# Minibinder mutations against diphthine--ammonia ligase

Target, diphthine--ammonia ligase: MRALAIVSGGKDSIYAFWLMLQQGFEIKKWITFIPKIKESYMLHSINVEHVSLQAKLSKVKHKEIFVSGKKEEEVIEMLHYLKVQKEKLGIQALISGAVRSEYQKHRLDFICHELNIASYAPLWHKNSERLLKEIIEHGFEFIIVYGFEELENWIGTKITQENVHAFIKDLKKHGCDISGEGGEYETFVVKTPFWKKEIKVKGKKLKQENAIKFLIEKVYV

Starting binder: MEVETIVEGDITVTVVRDGDDTTIKVVFYDTGDMYFFDFEDLVDIESVSVNADGDLILVLRRR

Here is the predicted structure of the unmutated complex.
Amino acid sequence: MRALAIVSGGKDSIYAFWLMLQQGFEIKKWITFIPKIKESYMLHSINVEHVSLQAKLSKVKHKEIFVSGKKEEEVIEMLHYLKVQKEKLGIQALISGAVRSEYQKHRLDFICHELNIASYAPLWHKNSERLLKEIIEHGFEFIIVYGFEELENWIGTKITQENVHAFIKDLKKHGCDISGEGGEYETFVVKTPFWKKEIKVKGKKLKQENAIKFLIEKVYV
Amino acid sequence: MEVETIVEGDITVTVVRDGDDTTIKVVFYDTGDMYFFDFEDLVDIESVSVNADGDLILVLRRR
Repeated sequence: MRALAIVSGGKDSIYAFWLMLQQGFEIKKWITFIPKIKESYMLHSINVEHVSLQAKLSKVKHKEIFVSGKKEEEVIEMLHYLKVQKEKLGIQALISGAVRSEYQKHRLDFICHELNIASYAPLWHKNSERLLKEIIEHGFEFIIVYGFEELENWIGTKITQENVHAFIKDLKKHGCDISGEGGEYETFVVKTPFWKKEIKVKGKKLKQENAIKFLIEKVYV
Repeated sequence: MEVETIVEGDITVTVVRDGDDTTIKVVFYDTGDMYFFDFEDLVDIESVSVNADGDLILVLRRR
């Protein structure tokens, strides 16, 4: 089945990609939709070229698509782009890393319905703690690139089998959603069981009013 | 492949080196304008600055 994958460079979207790849899907591209708002252009912890390195290691093409930043217009813009891709590439499915966000899932399901293609969210409604452990147990590793002030000691650190339990414990201590879907933290994957090399990262912490970012300045293999 | 990112005020300069090729992407966040420069050589950024008139100045060195 020919598919596109919506990928942000974080743990959930890349894990969802890998699960569908193992089921024999022909994943033609990773797509990243970027809202045209000042915050999306400025000081975000990950830019599209960081995700493009991940895509290269995954042996898949990557495309960034800018959308207006207005909710209803974004859906129409995404629909038009994906319609062109369906016609050009014979796309039959869209893959996402959605876990619990009804808003994200609904938007993607609407688009897929309009295009008469399948919507695959293999992580949908998985238990957040079990999912995080499952990702790590499969050999994924990721850096925390954004999070609330309470998580400061984790920003810029790599989550591995050695420390994932401590990370989960601190998330619970601070009342954070373990999945991070509420914006409690964001991730950048640096190791997977299917990459031949691990990504090395250099960057710096930037404090904002109620959050801390790890601005990635260099990624390399 | 190597990706290097430099942030200077409202401007982001991203350098992608792949094989013997370099692509430099410049994003001006105040306008949303993007510019791409492709080189068939490895290129380093020696400096990134913004002058008093708001012009971006990039100093490049062929590796």

All structures and effects on binding were computed, and none was tested experimentally.

## Candidate 1: Asp10Ser/Met34Gln

The binder's Asp10 sat in a loop and Met34 on strand 4, but the starting design had no reliable docking from which to read contacts. Relative to that design, Asp10Ser/Met34Gln strengthened the predicted association and became the working design.

Ser10 grazed the target loop from Ile37 to Tyr41. Gln34 lay against target Phe66 and hydrogen-bonded to the backbone of Glu64. Removing a negative charge near target Glu39 may have helped, as may the new hydrogen bond.

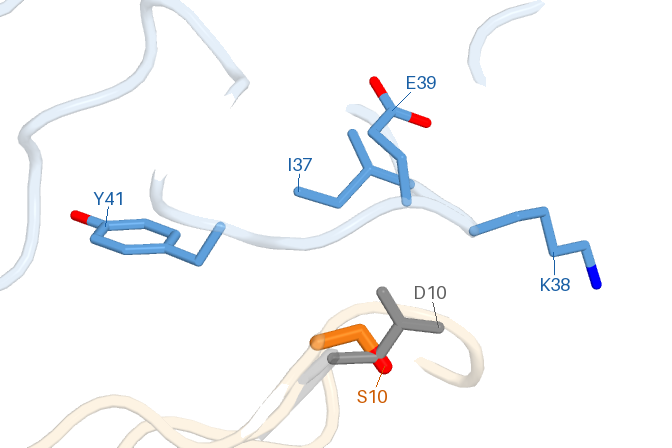
Asp10Ser near target Ile37, Lys38, Glu39 and Tyr41, with the old binder overlaid on the new pose, the old side chain gray, the new one orange and target residues blue. Dashes in these pictures mark polar contacts in a single prediction; the discussion ignores those that don't recur across predictions.

## Candidate 2: Gly9Gln/Asp18Glu

The backbone of binder Gly9 hydrogen-bonded to target Ser40 and Tyr41, while Asp18 on strand 2 formed a salt bridge with target Lys56. The modeled verdict was much worse binding, and the pair was dropped.

No dependable pose remained. Glycine allows backbone angles that glutamine disfavors, and the longer glutamate could have misplaced the charge, so either mutation might have been responsible.

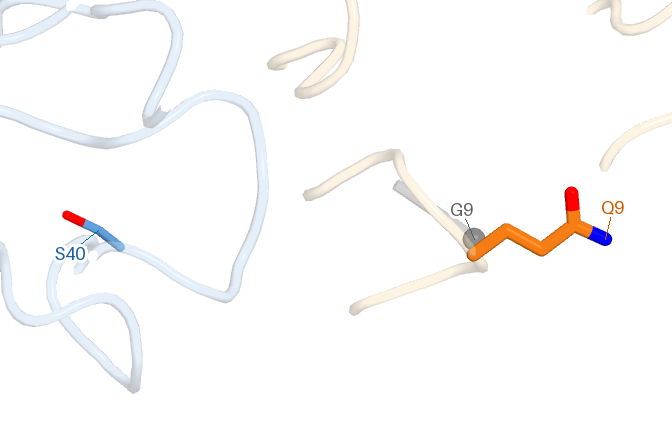
Gly9Gln beside target Ser40.

## Candidate 3: Val3Ile/Thr12Val

Binder Val3, on strand 1, touched target His50 and Val219 and paired with the Val219 backbone. Thr12, on strand 2, met target Tyr41 and hydrogen-bonded to Glu49. The mutations strengthened predicted binding, and both were carried forward.

Ile3 kept the earlier contacts and also reached target Ser52 and Leu53, while Val12 rested on Ile46. Hydrogen bonds to target Glu49 from binder positions 12 and 14 disappeared, as did the one from Gly9 to target Ser40. Fuller nonpolar coverage of the target's helical surface probably outweighed those losses.

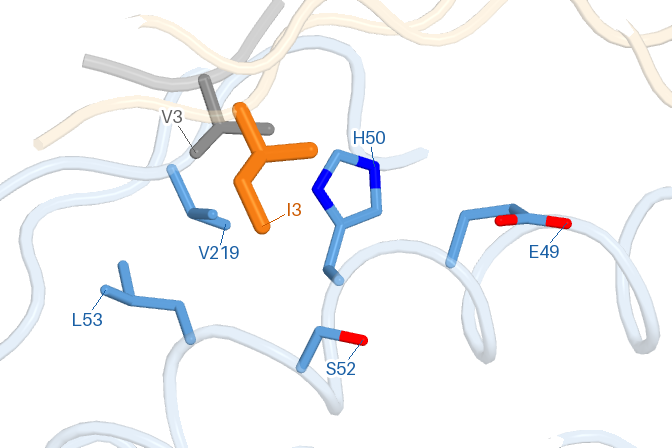
Val3Ile with target Glu49, His50, Ser52, Leu53 and Val219.

## Candidate 4: Thr14Ala/Gln34Ile

By now binder Thr14, on strand 2, only brushed target Glu49, and Gln34 leaned on target Phe66. Computed target engagement improved with Thr14Ala/Gln34Ile, which became the working design.

Ala14 had no persistent target contact, and binder Ile34 stayed against Phe66. Isoleucine plausibly suited the aromatic ring better than a polar amide did, although the contacts changed too little to explain the gain.

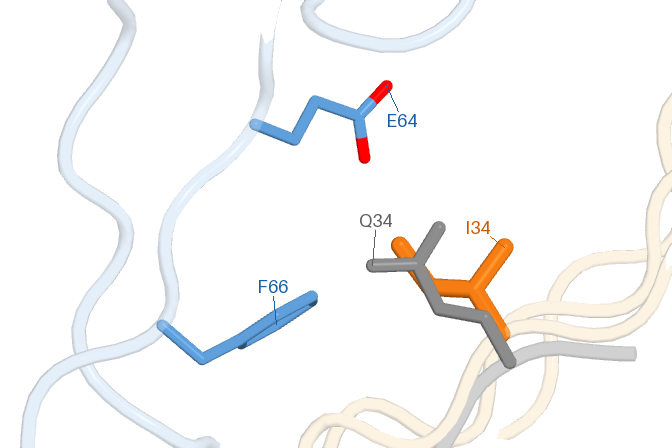
Gln34Ile with target Glu64 and Phe66.

## Candidate 5: Ile3Val/Lys25Gly

Binder Ile3 nestled among target His50, Ser52, Leu53 and Val219. Lys25, on strand 3, formed salt bridges with target Glu49 and Glu64. Relative to the working design, the mutations greatly weakened the predicted association and were discarded.

The binder could no longer be placed reliably. Valine at position 3 had supported a pose earlier, which cast more suspicion on Lys25Gly, a change that removed the positive charge and could have loosened the strand.

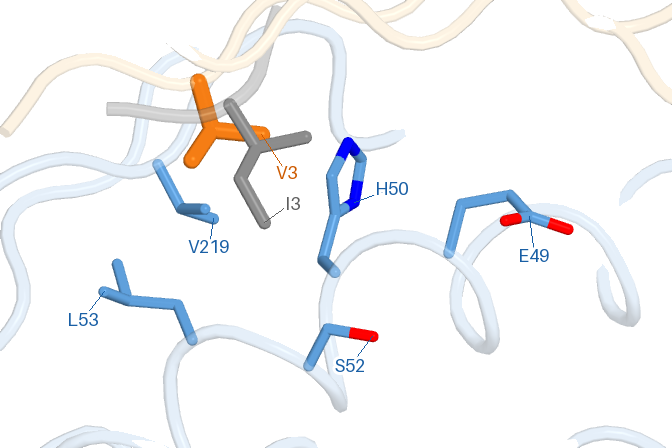
Ile3Val overlaid on the working design's pose, with target Glu49, His50, Ser52, Leu53 and Val219.

## Candidate 6: Glu2Gln/Lys25Arg

Binder Glu2, on strand 1, lay against target Lys218 and Tyr220 and formed a salt bridge with that lysine. Lys25 bridged target Glu49 and Glu64. Modeled binding worsened sharply, so neither mutation was kept.

The docking became uncertain. Glutamine gave up the charge that complemented Lys218. Arginine stayed positive, but its broad guanidinium group may have fitted poorly between the target glutamates.

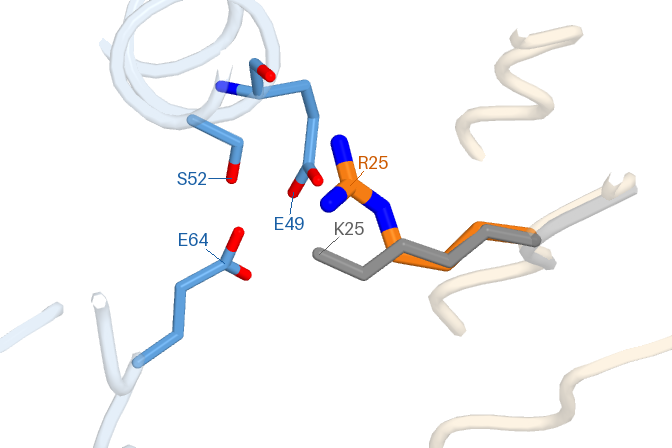
Lys25Arg superimposed on the working design's pose, with target Glu49, Ser52 and Glu64.

## Candidate 7: Val7Glu/Lys25Tyr

Binder Val7, on strand 1, rested on target Ile46, and Lys25 paired with target Glu49 and Glu64. Val7Glu/Lys25Tyr was predicted to weaken binding severely and was set aside.

No trustworthy arrangement emerged. The pair put a charge next to a hydrophobic residue and removed one from an acidic patch, and either mismatch could have been costly.

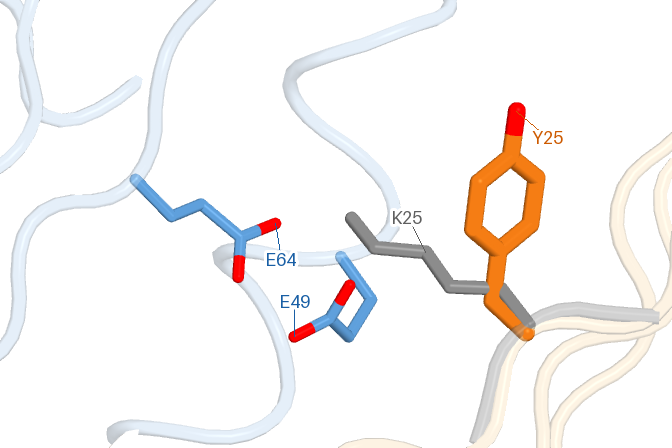
Lys25Tyr laid onto the working design's pose near target Glu49 and Glu64.

## Candidate 8: Val7Pro/Glu8Leu

Binder Val7 contacted target Ile46, whereas its strand neighbor Glu8 had no lasting partner on the target. Computed engagement was comparable to that of the working design, which stayed in place.

Pro7 met target Tyr41 and Met42 instead of Ile46, and Leu8 still made no steady contact. Binder Val12 and Tyr29 also gained contact with Tyr41, and Gly9 regained its backbone hydrogen bond to it. These additions apparently offset the lost contact without any net benefit.

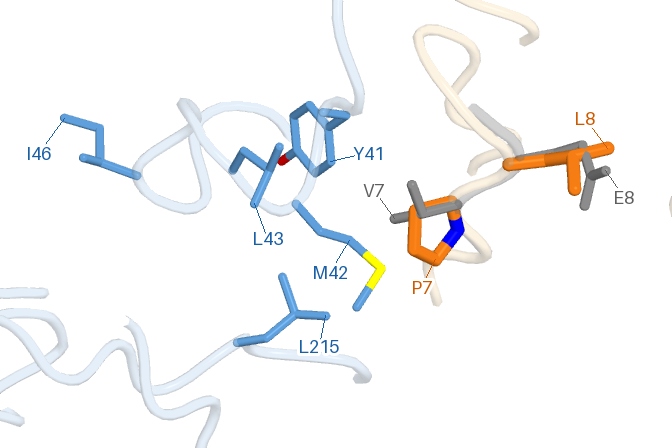
Val7Pro/Glu8Leu with target Tyr41, Met42, Leu43, Ile46 and Leu215.

## Candidate 9: Val12Leu/Tyr29Ile

Binder Val12 touched target Ile46. Tyr29, in a binder loop, sat among target Ile34, Ile37, Ser45, Val48 and Phe66, hydrogen-bonding to Glu49 and to the Ile37 backbone. Against the working design, the predicted association was far weaker, and the mutations were not retained.

Leu12 contacted target Ser45 and Ile46, but Ile29 lay against Tyr41 and Met42, without any of the tyrosine's partners. Binder Asp30 also lost its backbone bond to target Ile37. New contacts from binder Glu4, Thr5 and Ala14 did not compensate. The likeliest cause was the loss of a large ring that both filled the site and offered a hydroxyl.

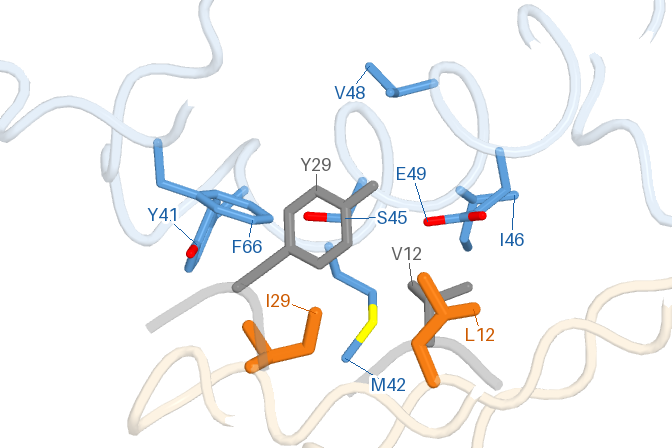
Tyr29Ile and Val12Leu with target Tyr41, Met42, Ser45, Ile46, Val48, Glu49 and Phe66.

## Candidate 10: Glu2Asp/Glu4Trp

Binder Glu2 engaged target Lys218 and Tyr220, while Glu4, also on strand 1, skimmed target Glu217 and Lys218. The verdict from modeling was much poorer binding, and the working design stood.

The complex lacked a credible pose. Aspartate kept the charge but may have been too short for Lys218, and tryptophan may have crowded the paired strands.

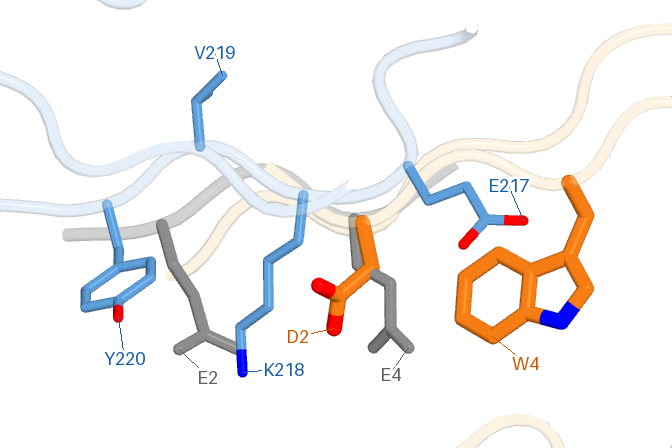
Glu2Asp/Glu4Trp overlaid on the working design's pose, with target Glu217, Lys218, Val219 and Tyr220.

## Candidate 11: Glu2Pro/Ile3Ala

Binder Glu2 formed its salt bridge with target Lys218, and Ile3 covered target His50, Ser52 and Leu53 while pairing with Val219. The mutations greatly weakened predicted binding and were dropped.

The binder found no settled position. Proline lacks both the charge and a backbone NH, and tends to distort strands. Alanine probably left the space beside Leu53 underfilled.

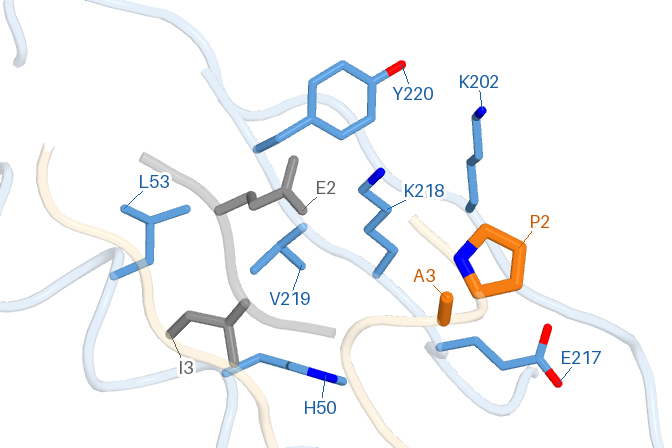
Ile3Ala and Glu2Pro superimposed on the working design's pose, with target His50, Leu53, Lys202 and Glu217 through Tyr220.

## Candidate 12: Glu2Arg/Glu4Arg

Both binder glutamates lay near target Lys218, Glu2 in a salt bridge and Glu4 in glancing contact. Computed engagement fell far below that of the working design, and the pair was discarded.

No reliable docking was obtained. Reversing both charges plausibly turned attraction to Lys218 into repulsion, which nearby target Glu217 did not appear to offset.

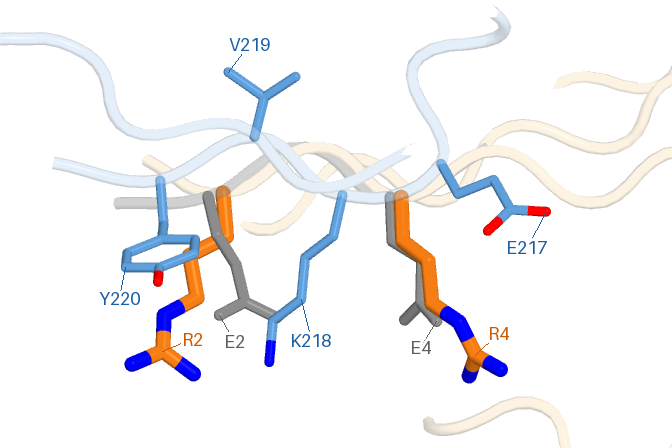
Glu2Arg/Glu4Arg with target Glu217, Lys218, Val219 and Tyr220.

## Candidate 13: Ile3Val/Lys25Tyr

Binder Ile3 occupied the patch around target His50 and Leu53, and Lys25 linked target Glu49 and Glu64. The mutations substantially weakened the predicted association, leaving the working design unchanged.

The pose was again unresolved. As in candidate 5, a smaller residue at position 3 accompanied loss of the lysine, so their costs could not be separated. Tyrosine's hydroxyl seemed a poor substitute for a full charge.

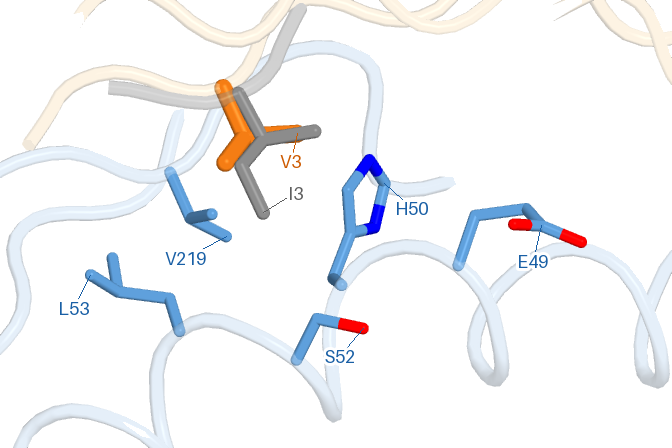
Ile3Val laid onto the working design's pose, with target Glu49, His50, Ser52, Leu53 and Val219.

## Candidate 14: Lys25Arg/Asp30Pro

Binder Lys25 paired with target Glu49 and Glu64. The loop residue Asp30 touched target Lys38 and made a backbone hydrogen bond with Ile37. Modeled binding was much worse, and neither change was adopted.

The binder's placement became unreliable. Proline could have disturbed the backbone pairing with Ile37, and arginine again may have been too bulky to stand in for lysine.

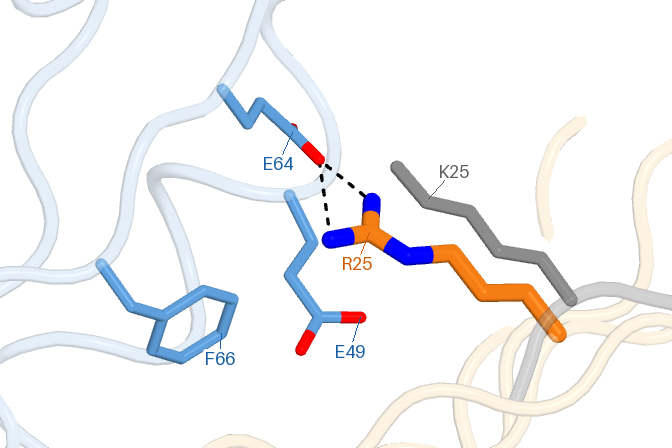
Lys25Arg with target Glu49, Glu64 and Phe66.

## Candidate 15: Met1Leu/Gly9Thr

Binder Met1 lay across target Leu53 and Lys56 and paired with the backbone of Val221. Gly9 only just reached target Ser40. Met1Leu/Gly9Thr was predicted to weaken binding greatly and was set aside.

There was no convincing pose, and the contacts offered little explanation. Branched leucine may have fitted less well than flexible methionine. Alternatively, the loop may have needed glycine, as candidate 2 had also suggested.

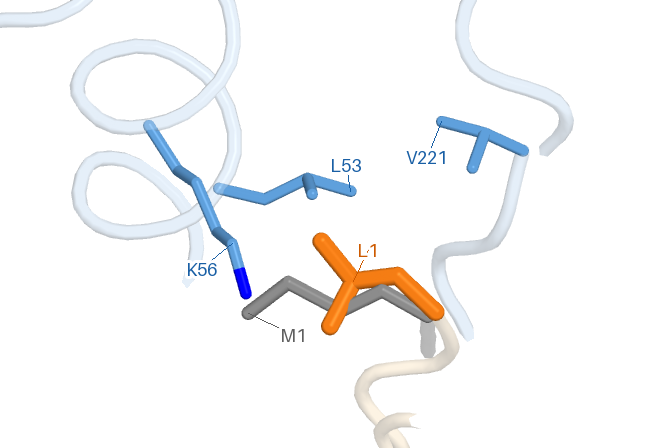
Met1Leu with target Leu53, Lys56 and Val221.

## Candidate 16: Tyr29Asn/Gly32Leu

Binder Tyr29 filled the site lined by target Ile34, Ile37, Ser45, Val48 and Phe66. Gly32, on strand 4, came lightly against target Lys36 and Phe66. Computed engagement dropped steeply, so the working design was retained.

The docking could not be established. Asparagine, like isoleucine before it, probably could not replace the aromatic ring, and leucine may have added bulk where little room existed.

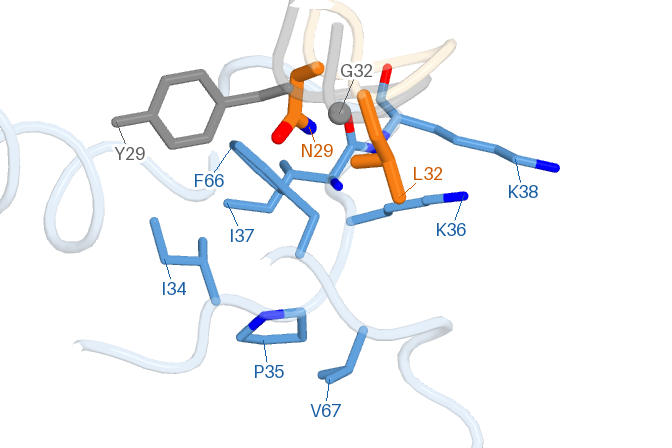
Tyr29Asn/Gly32Leu overlaid on the working design's pose, with target Ile34 through Lys38, Phe66 and Val67.

## Candidate 17: Lys25Tyr/Thr31Ser

Binder Lys25 bridged target Glu49 and Glu64, and the backbone of loop residue Thr31 hydrogen-bonded to target Lys36. Relative to the working design, the predicted association was far weaker, and the mutations were not kept.

No dependable pose resulted. Serine was a mild change that could in principle preserve a backbone bond, making the lost lysine the more probable cause.

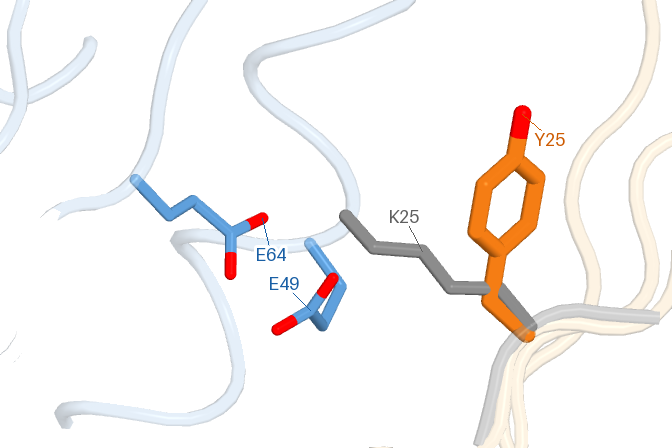
Lys25Tyr superimposed on the working design's pose near target Glu49 and Glu64.

## The final design

Candidate 4 was the best overall, carrying Val3Ile/Asp10Ser/Thr12Val/Thr14Ala/Met34Ile relative to the start. Its predicted binding was far better than the starting design's, and its interface was modeled with confidence.

Final binder: MEIETIVEGSIVVAVVRDGDDTTIKVVFYDTGDIYFFDFEDLVDIESVSVNADGDLILVLRRR

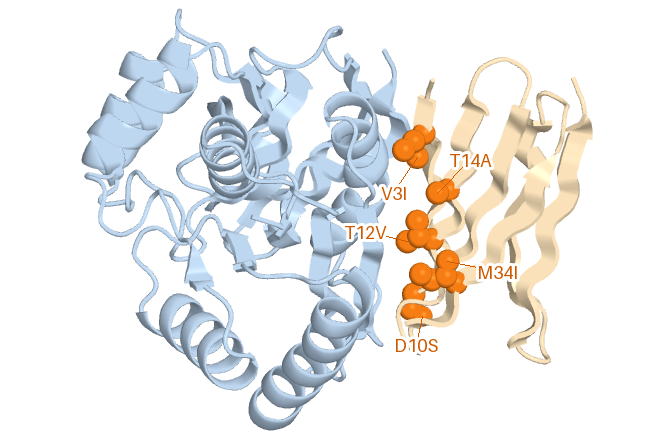
The final complex, with the target pale blue, the binder pale orange and side chains that differ from the start shown as orange spheres.

## What the predictions favored

The predictions favored a binder whose first strand paired with the target's C-terminal strand, through backbone bonds from Met1, Ile3 and Thr5 to target Val221, Val219 and Glu217, respectively. Thr5 also hydrogen-bonded to target His50.

Nonpolar side chains suited the neighboring surfaces: binder Met1 and Ile3 by target Leu53, Val7 and Val12 on target Ile46, and Val27 and Ile34 on target Phe66. Binder Tyr29 supplied a large aromatic anchor with a hydrogen bond to target Glu49, while its loop, including Asp30 and Thr31, held target Lys36 to Lys38.

Complementary charges completed the interface, with binder Glu2 facing target Lys218, Asp18 facing Lys56, and Lys25 facing Glu49 and Glu64.

Because mutations always came in pairs, individual preferences remained inferences. The predictions argued against replacing binder Lys25 or Glu2, even with the same charge, and against shrinking Ile3 or Tyr29, adding a side chain at Gly9, or placing a charge against target Ile46.